Designing a minibinder for a Flavobacterium DUF695 domain-containing protein

Target sequence: MWFSKKHREPINPFSYHESGFSFNEEHINWNDIRRVIAFKEDLITVDCIYITIELETDEYFSIHEDTPWYDEFMKKLEENIQISQTWFSDVAFPPFERNETVIYDKSKITFNQ

Starting binder: PSIREIAEEQLRKVEDEVKALLEDEDDYIEVGLTIDQPRINKKGEVGIRRYNFLAEFRDGKHELLSESATNQ

The predicted pose of the binder on its target:
């Protein structure tokens, strides 16, 4: 268990490149993502959306929608993998329910010619 | 209990101690918690699954900001 007592500027954990991204110095290819799961969690008085990235190795990480780098990360995901077009509606409603939704599943990608 | 439930209980147990470290009610402290779980992979090899939790402590309460699991 570690502590950080000082108020610090948030450090963006993401950097992006054509084949994928780095998160906290770990390189992740877009093709390494097995599933993306979205859900809501009750943060005292508000719902907050969490996004979990699940890798082919069973490794994962999650972030929540209130981080300053969240919007850019979601944009990069949507540009590079087939995120469900209805994912936000599926997760956001009804309010104050978890609404856990698989918003991307590599095993279910349909290739159209 | 799940690993996350274990982590939440550990974080809850330190709320009062962390509150005592805060000098201003607008301040916060970030706390990292790592839980290592022994595992045997599909090849029969012994390894560790490392869970990392990041929490923010403010006003004597915590909120879980992120979690991850990596295979060592």
């Amino acid at each position: 268990m570690w502590f950080s007592k000082k108020h610090r500027e948030p450090i963006n954990p993401f950097s992006y490149h054509e084949s994928g991204f780095s998160f906290n110095e770990e390189h992740i290819n877009w093709n390494d993502i097995r599933r993306v799961i979205a859900f809501k969690e009750d943060l005292i008085t508000v719902d907050c959306i969490y996004i979990t990235i699940e890798l082919e190795t069973d490794e994962y990480f999650s972030i929540h929608e209130d981080t300053p780098w969240y919007d850019e990360f979601m944009k990069k995901l949507e540009e590079n993998i087939q995120i469900s077009q209805t994912w936000f509606s599926d997760v956001a409603f009804p309010p104050f329910e978890r609404n856990e939704t698989v918003i991307y599943d590599k095993s279910k990608i349909t290739f159209n010619q | 209990p799940s690993i996350r439930e274990i982590a939440e209980e550990q974080l809850r147990k330190v709320e009062d101690e962390v509150k005592a470290l805060l000098e201003d009610e607008d301040d916060y402290i970030e706390v990292g918690l790592t839980i290592d779980q022994p595992r045997i992979n599909k090849k029969g090899e012994v390894g560790i699954r490392r869970y990392n939790f990041l929490a923010e402590f403010r006003d004597g309460k915590h909120e879980l900001l992120s979690e991850s699991a990596t295979n060592q």

Every structure and binding effect described here is a computer prediction, not a measurement.

What does Y28F/E63K do to the starting binder? Its loop residue Y28 grazes target K5, H7 and R8, while E63 rests against target L43 and I44. The pair is predicted to be tolerated, with no real gain, so the starting design remains the running best. F28 forms a backbone hydrogen bond with target K6 and lies against H7 and R8, and K63 makes a salt bridge to target D66. These contacts look favorable but do not add up to an advantage here.

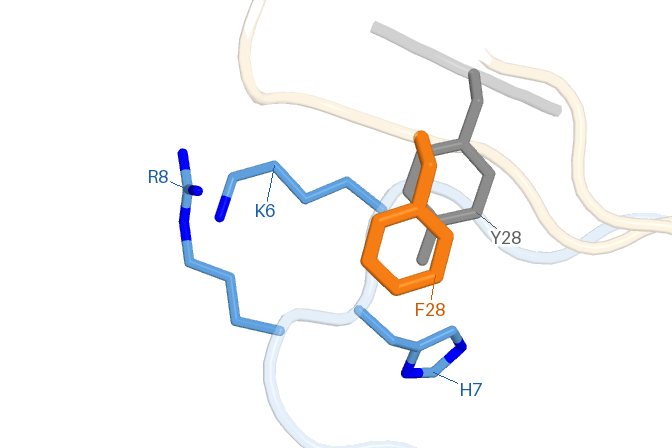
Y28F near target K6, H7 and R8, with the old side chain gray, the new one orange and target residues blue. Only one of the repeated predictions is pictured each time, with dashes for its possible hydrogen bonds; the description keeps to bonds found in a majority of the models.

How does G32V/E67L fare? Binder G32 pairs backbone to backbone with target W2, and E67 does so with target S62 while its side chain hydrogen-bonds to Y60. By the model, the variant is less likely to bind, and it is dropped. It cannot be placed reliably on the target. Leucine cannot make glutamate's side-chain hydrogen bond, and valine may crowd the strand pairing, so either could be responsible.

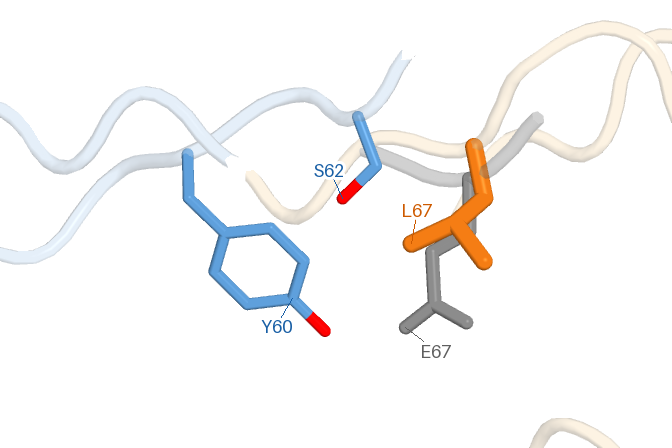
E67L beside target Y60 and S62.

What follows from V18L/T70R? V18, in the binder's helix, only just reaches target F3, and T70 brushes target E26 and E59. The modelled interaction gets much stronger, and this becomes the running best. L18 now packs against target F3, while R70 forms a salt bridge with target E59 and a hydrogen bond to the H27 backbone. Both longer side chains plausibly close gaps with matching chemistry, one hydrophobic and one charged, though their shares cannot be separated.

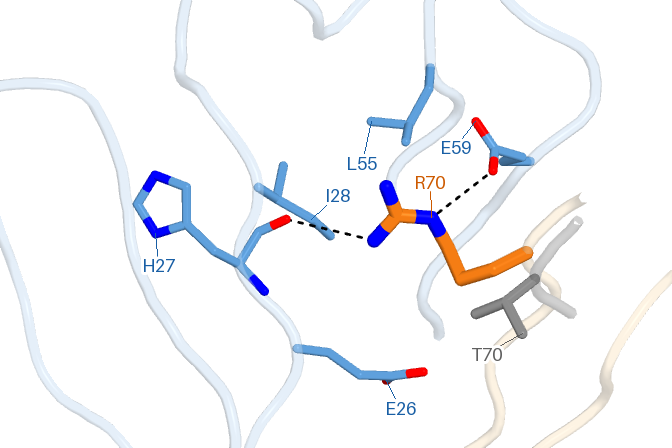
T70R among target E26, H27, I28, L55 and E59.

What happens with E63K/E67K? In the running best, E63 hydrogen-bonds to target H64 but sits near the like-charged D66, and E67 holds target Y60 and S62. This variant is predicted to bind far worse and is set aside. No dependable pose emerges. Since E63K was tolerated in the earlier pair, suspicion falls on E67K, the second replacement of that glutamate to accompany a loss.

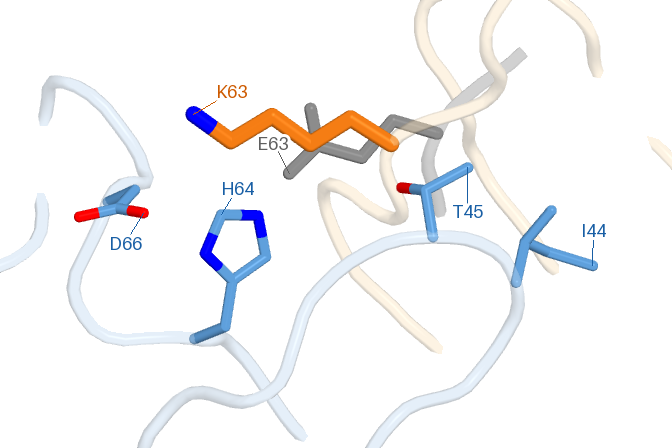
E63K with target I44, T45, H64 and D66.

Does R39Y/L65I help or hurt? Binder R39 makes a salt bridge with target D58, and L65 lies against target T67, bonding to it through the backbone. The pair is expected to hurt badly and is not kept. Y39 has no lasting contact, I65 moves to target H64, and R70 loses its salt bridge to target E59. Isoleucine branches close to the backbone and may shift this strand, adding to any cost of losing arginine's charge.

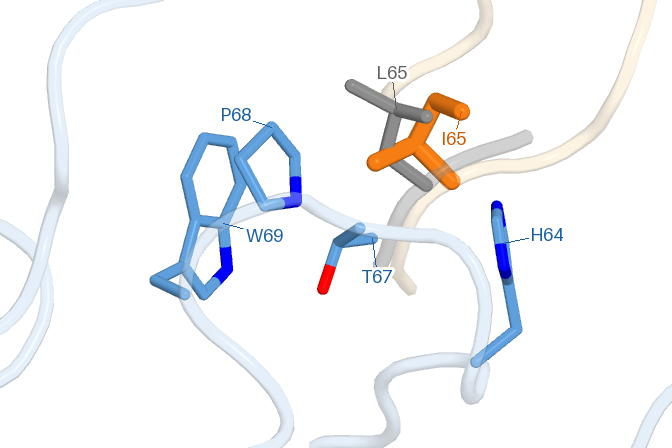
L65I near target H64, T67, P68 and W69.

What about S66Q/A69V? Binder S66 nestles against target F23 and F61, while A69 packs against target Y60 and pairs with its backbone. The changes are predicted to be severely damaging, and the running best stands. The model finds no convincing arrangement for the complex. Both changes enlarge small residues beside aromatic rings, so crowding is a reasonable guess.

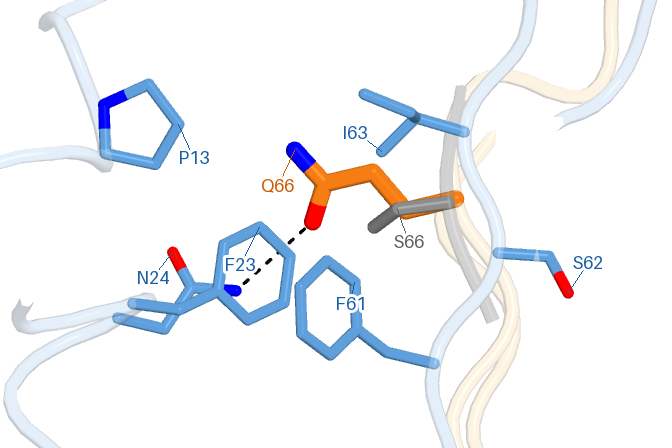
S66Q with target F23, N24, F61, S62 and I63.

How does Y28F/E63K do on top of V18L/T70R? Here binder Y28 touches target P10, and E63 bonds to target H64 near the negative D66. The variant is predicted to bind better and becomes the running best, carrying all four changes. F28 lies along target H7, R8, E9 and P10, with a backbone hydrogen bond to H7, and K63 trades repulsion for a salt bridge with target D66. Either may contribute. The same pair made no difference earlier, so its value appears to depend on the surrounding interface.

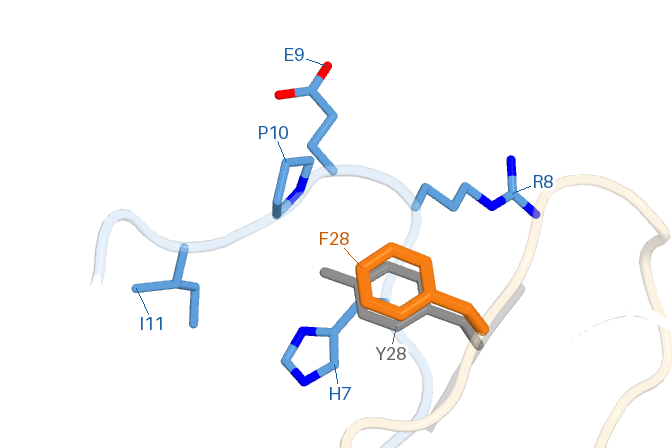
Y28F alongside target H7, R8, E9, P10 and I11.

What is the effect of P1Q/A55I? Neither binder residue keeps up a contact with the target. The modelled interaction gets weaker, and the variant is discarded. The new residues make no steady contact either, although F28 loses target R8 and L33 loses target M1. Direct contacts do not explain the result; an effect on the binder's own shape is possible.

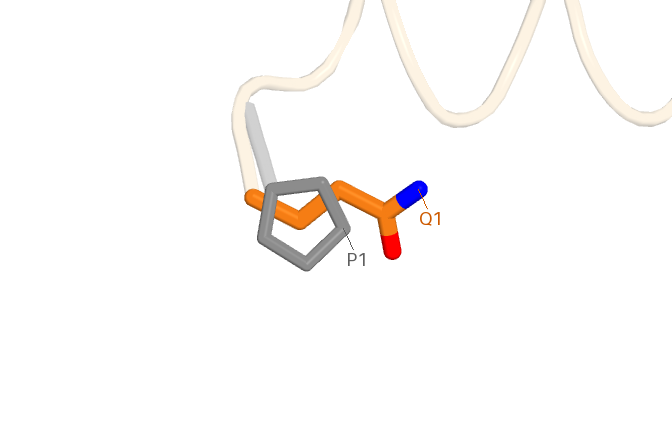
P1Q, with the old binder overlaid on the new pose and no target residue close enough to draw.

How does R39Y/S66A turn out? R39 supplies a salt bridge to target D58, and S66 touches target F23. The model rates it about as likely to bind as the running best, which stays in place. Y39 gives up the bridge, while A66 fits against target F23, F61 and I63. A small nonpolar side chain seems to suit this hydrophobic patch and may offset the lost charge pair.

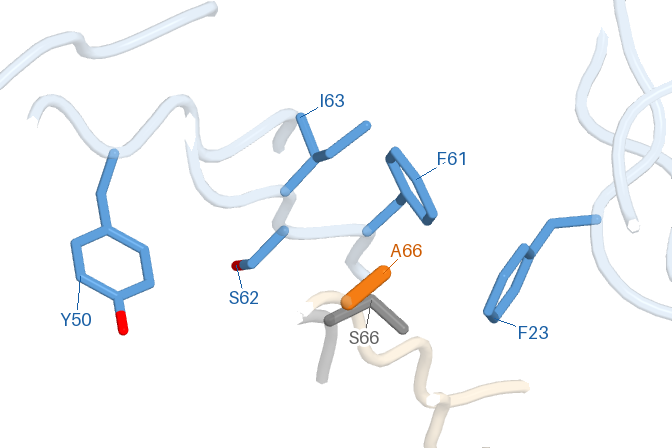
S66A among target F23, Y50, F61, S62 and I63.

And R39Y/G47S? The same bridge from R39 to target D58 is involved, while binder G47 has no regular partner on the target. This pair is expected to hurt and is left behind. Neither new residue holds a contact. Losing the bridge probably carries a cost that nothing repays here, though serine could also strain a backbone suited to glycine.

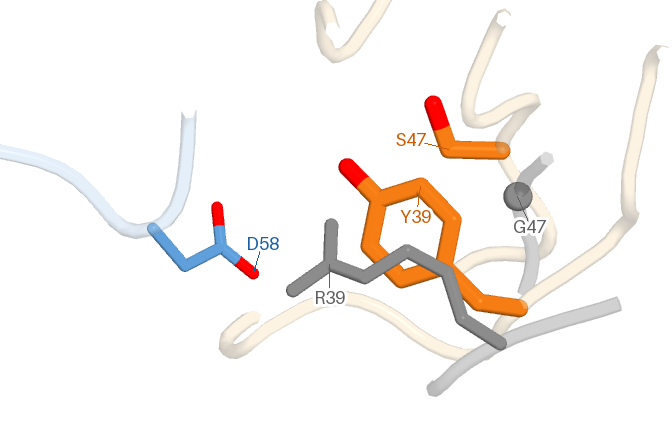
R39Y and G47S, shown with target D58.

What does V31F/A69V do? Binder V31 packs against target M1 and F3, and A69 sits against target Y60. By the model, the variant is far less likely to bind, so it is not adopted. Its position on the target is uncertain. Phenylalanine may be too large for valine's place, but A69V has already appeared in a large loss and could be enough alone.

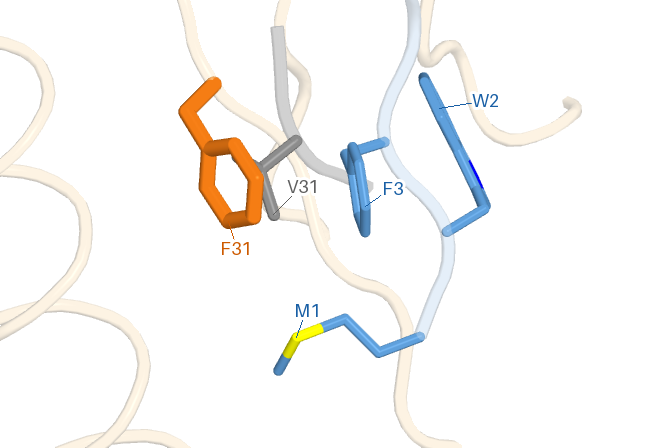
V31F near target M1, W2 and F3, with the variant overlaid on the earlier design's pose.

What comes of R39K/A69P? R39 pairs its charge with target D58, and A69 pairs its backbone with target Y60. Predicted binding is much worse, and neither change is kept. No reliable pose is found. Lysine preserves the positive charge, whereas proline lacks the backbone NH used in strand pairing, making A69P the likelier cause.

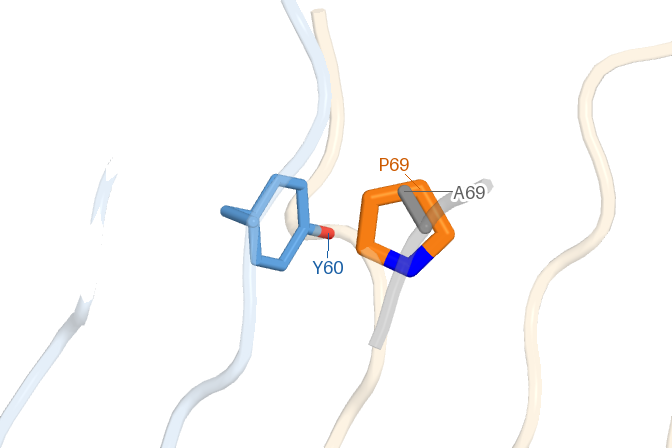
A69P beside target Y60, with the variant overlaid on the earlier design's pose.

How does the binder respond to G32D/A69V? G32 and A69 make backbone hydrogen bonds with target W2 and Y60, respectively. The modelled interaction gets far weaker, leaving the running best unchanged. Both pairings survive, but D32 now presses against target W2, while binder E30 and L54 lose their packing on it. Aspartate may displace that ring; the contacts do not reveal what valine contributes.

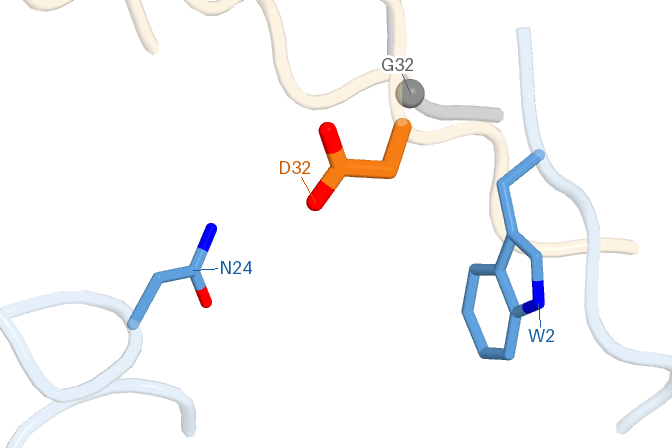
G32D with target W2 and N24.

What happens with I29V/A69K? Binder I29 touches target F3 and K6, and A69 lies against target Y60. The pair is predicted to be very damaging and is dropped. The shorter V29 keeps target F3 but loses K6. K69 gains a salt bridge to target D58, while binder R39 and R49 lose contacts with that residue. The lysine may simply displace better partners, so a new salt bridge need not be a net gain.

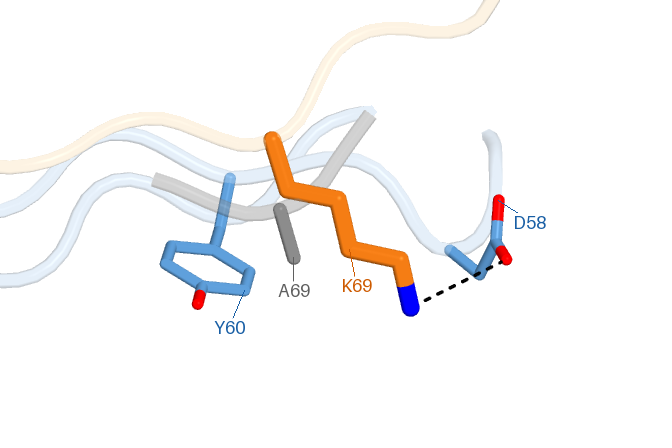
A69K near target D58 and Y60.

Does E30K/L65T help or hurt? Binder E30 packs against target W2 and pairs with the S4 backbone, while L65 makes backbone bonds to target H64 and T67 and packs against T67. The changes are expected to hurt greatly and are not carried forward. K30 keeps the old contacts and adds target H7, but T65 retains only packing on target H64. Like isoleucine earlier, threonine branches near the backbone and may upset the strand. Lysine may also suit the target's positively charged N-terminal segment poorly.

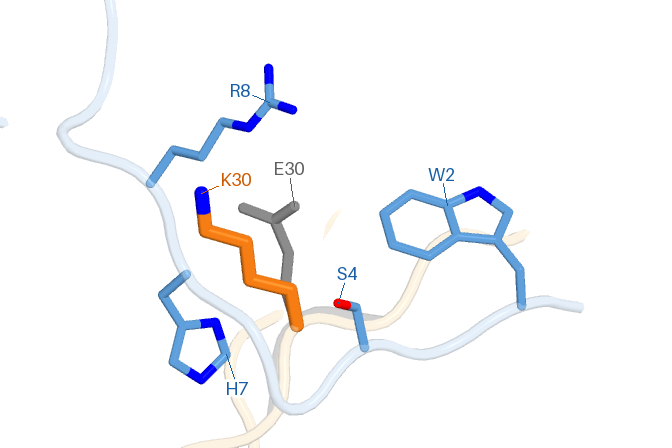
E30K with target W2, S4, H7 and R8, the old binder overlaid on the new pose.

What does Q10E/F28Y bring? Binder Q10 skims target M1, and F28 runs along target H7 to P10. The variant is predicted to bind worse, so the running best holds. E10 still only skims target M1, while Y28 shifts its backbone bond to target K6 and packs against just K6 and P10. The restored hydroxyl may disturb how the ring sits in this design, though Q10E cannot be excluded.

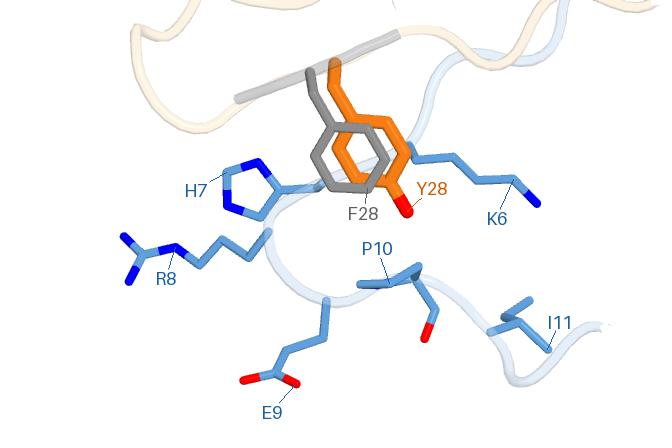
F28Y alongside target K6, H7, R8, E9, P10 and I11.

How does S68K/A69E fare? Binder S68 hydrogen-bonds to target E26 and touches F61, next to where A69 meets target Y60. The model finds binding far less likely, and the variant is set aside. It has no well-defined pose. Long charged side chains may not fit this close strand pairing. Every variant replacing A69 has shown a large predicted loss, although always with a second change.

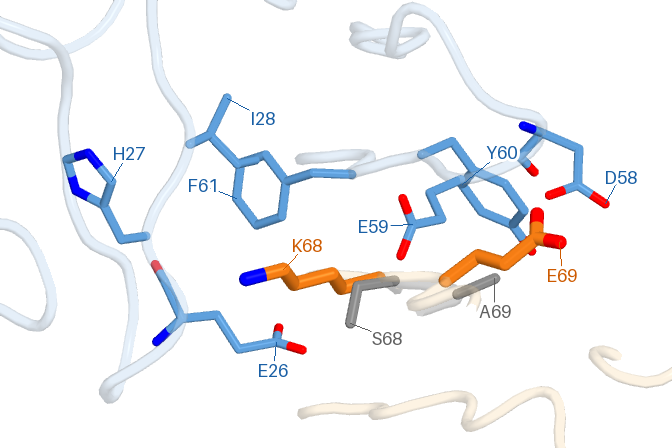
S68K and A69E near target E26, D58, E59, Y60 and F61, with the variant overlaid on the earlier design's pose.

What is the result of V14L/F28S? Binder V14 packs against target M1, and F28 covers target H7 to P10. The modelled interaction gets weaker, and the changes are not kept. The binder shifts position: L14 has no steady contact, S28 only grazes target R8, and L18 loses target F3. Serine probably offers too little surface to replace the ring, and the larger leucine may contribute to the shift.

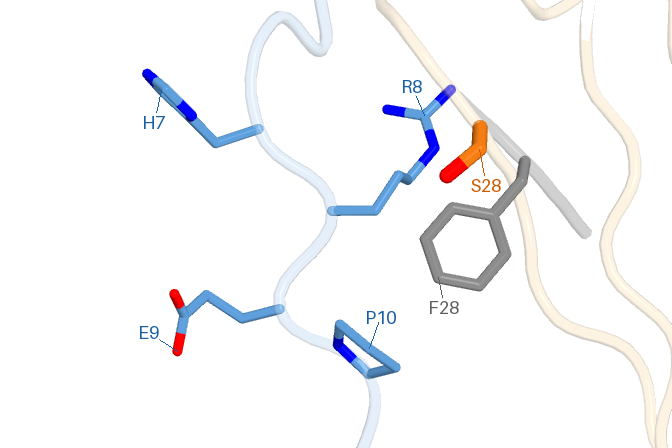
F28S with target H7, R8, E9 and P10.

The best design overall carries V18L/Y28F/E63K/T70R. It is predicted to bind far better than the starting design, and its modelled interface is confident.

Final binder: PSIREIAEEQLRKVEDELKALLEDEDDFIEVGLTIDQPRINKKGEVGIRRYNFLAEFRDGKHKLLSESARNQ

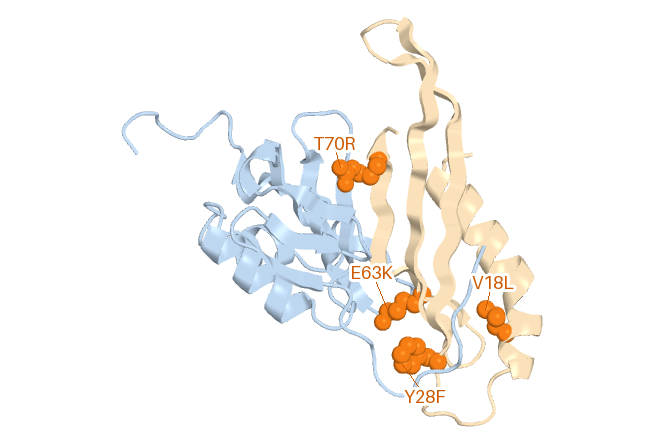
The final complex, with the target pale blue, the binder pale orange and side chains that differ from the start shown as orange spheres.

The predictions favor a binder that pairs its backbone with two stretches of the target. Binder E30 and G32 pair with target S4 and W2, while V14, L18, I29 and V31 provide hydrophobic packing around target M1 and F3. Phenylalanine at binder position 28 appears to suit the adjoining target loop. On the other side, binder L65, E67 and A69 pair with target H64, S62 and Y60. Leucine is favored at 65, a glutamate that can hydrogen-bond to target Y60 at 67, serine or alanine at 66, and alanine at 69.

Around these strands, the predictions favor positive binder side chains facing target acids: R70 at E59, K63 at D66, R4 at E41, and R39 and R49 at D58, although the R39 bridge can be lost in at least one combination. They disfavor larger residues at binder positions 32 and 69, proline in the paired strand, branching near the backbone at 65 and replacement of E67. Because the changes all came in pairs, these preferences for individual positions remain inferences.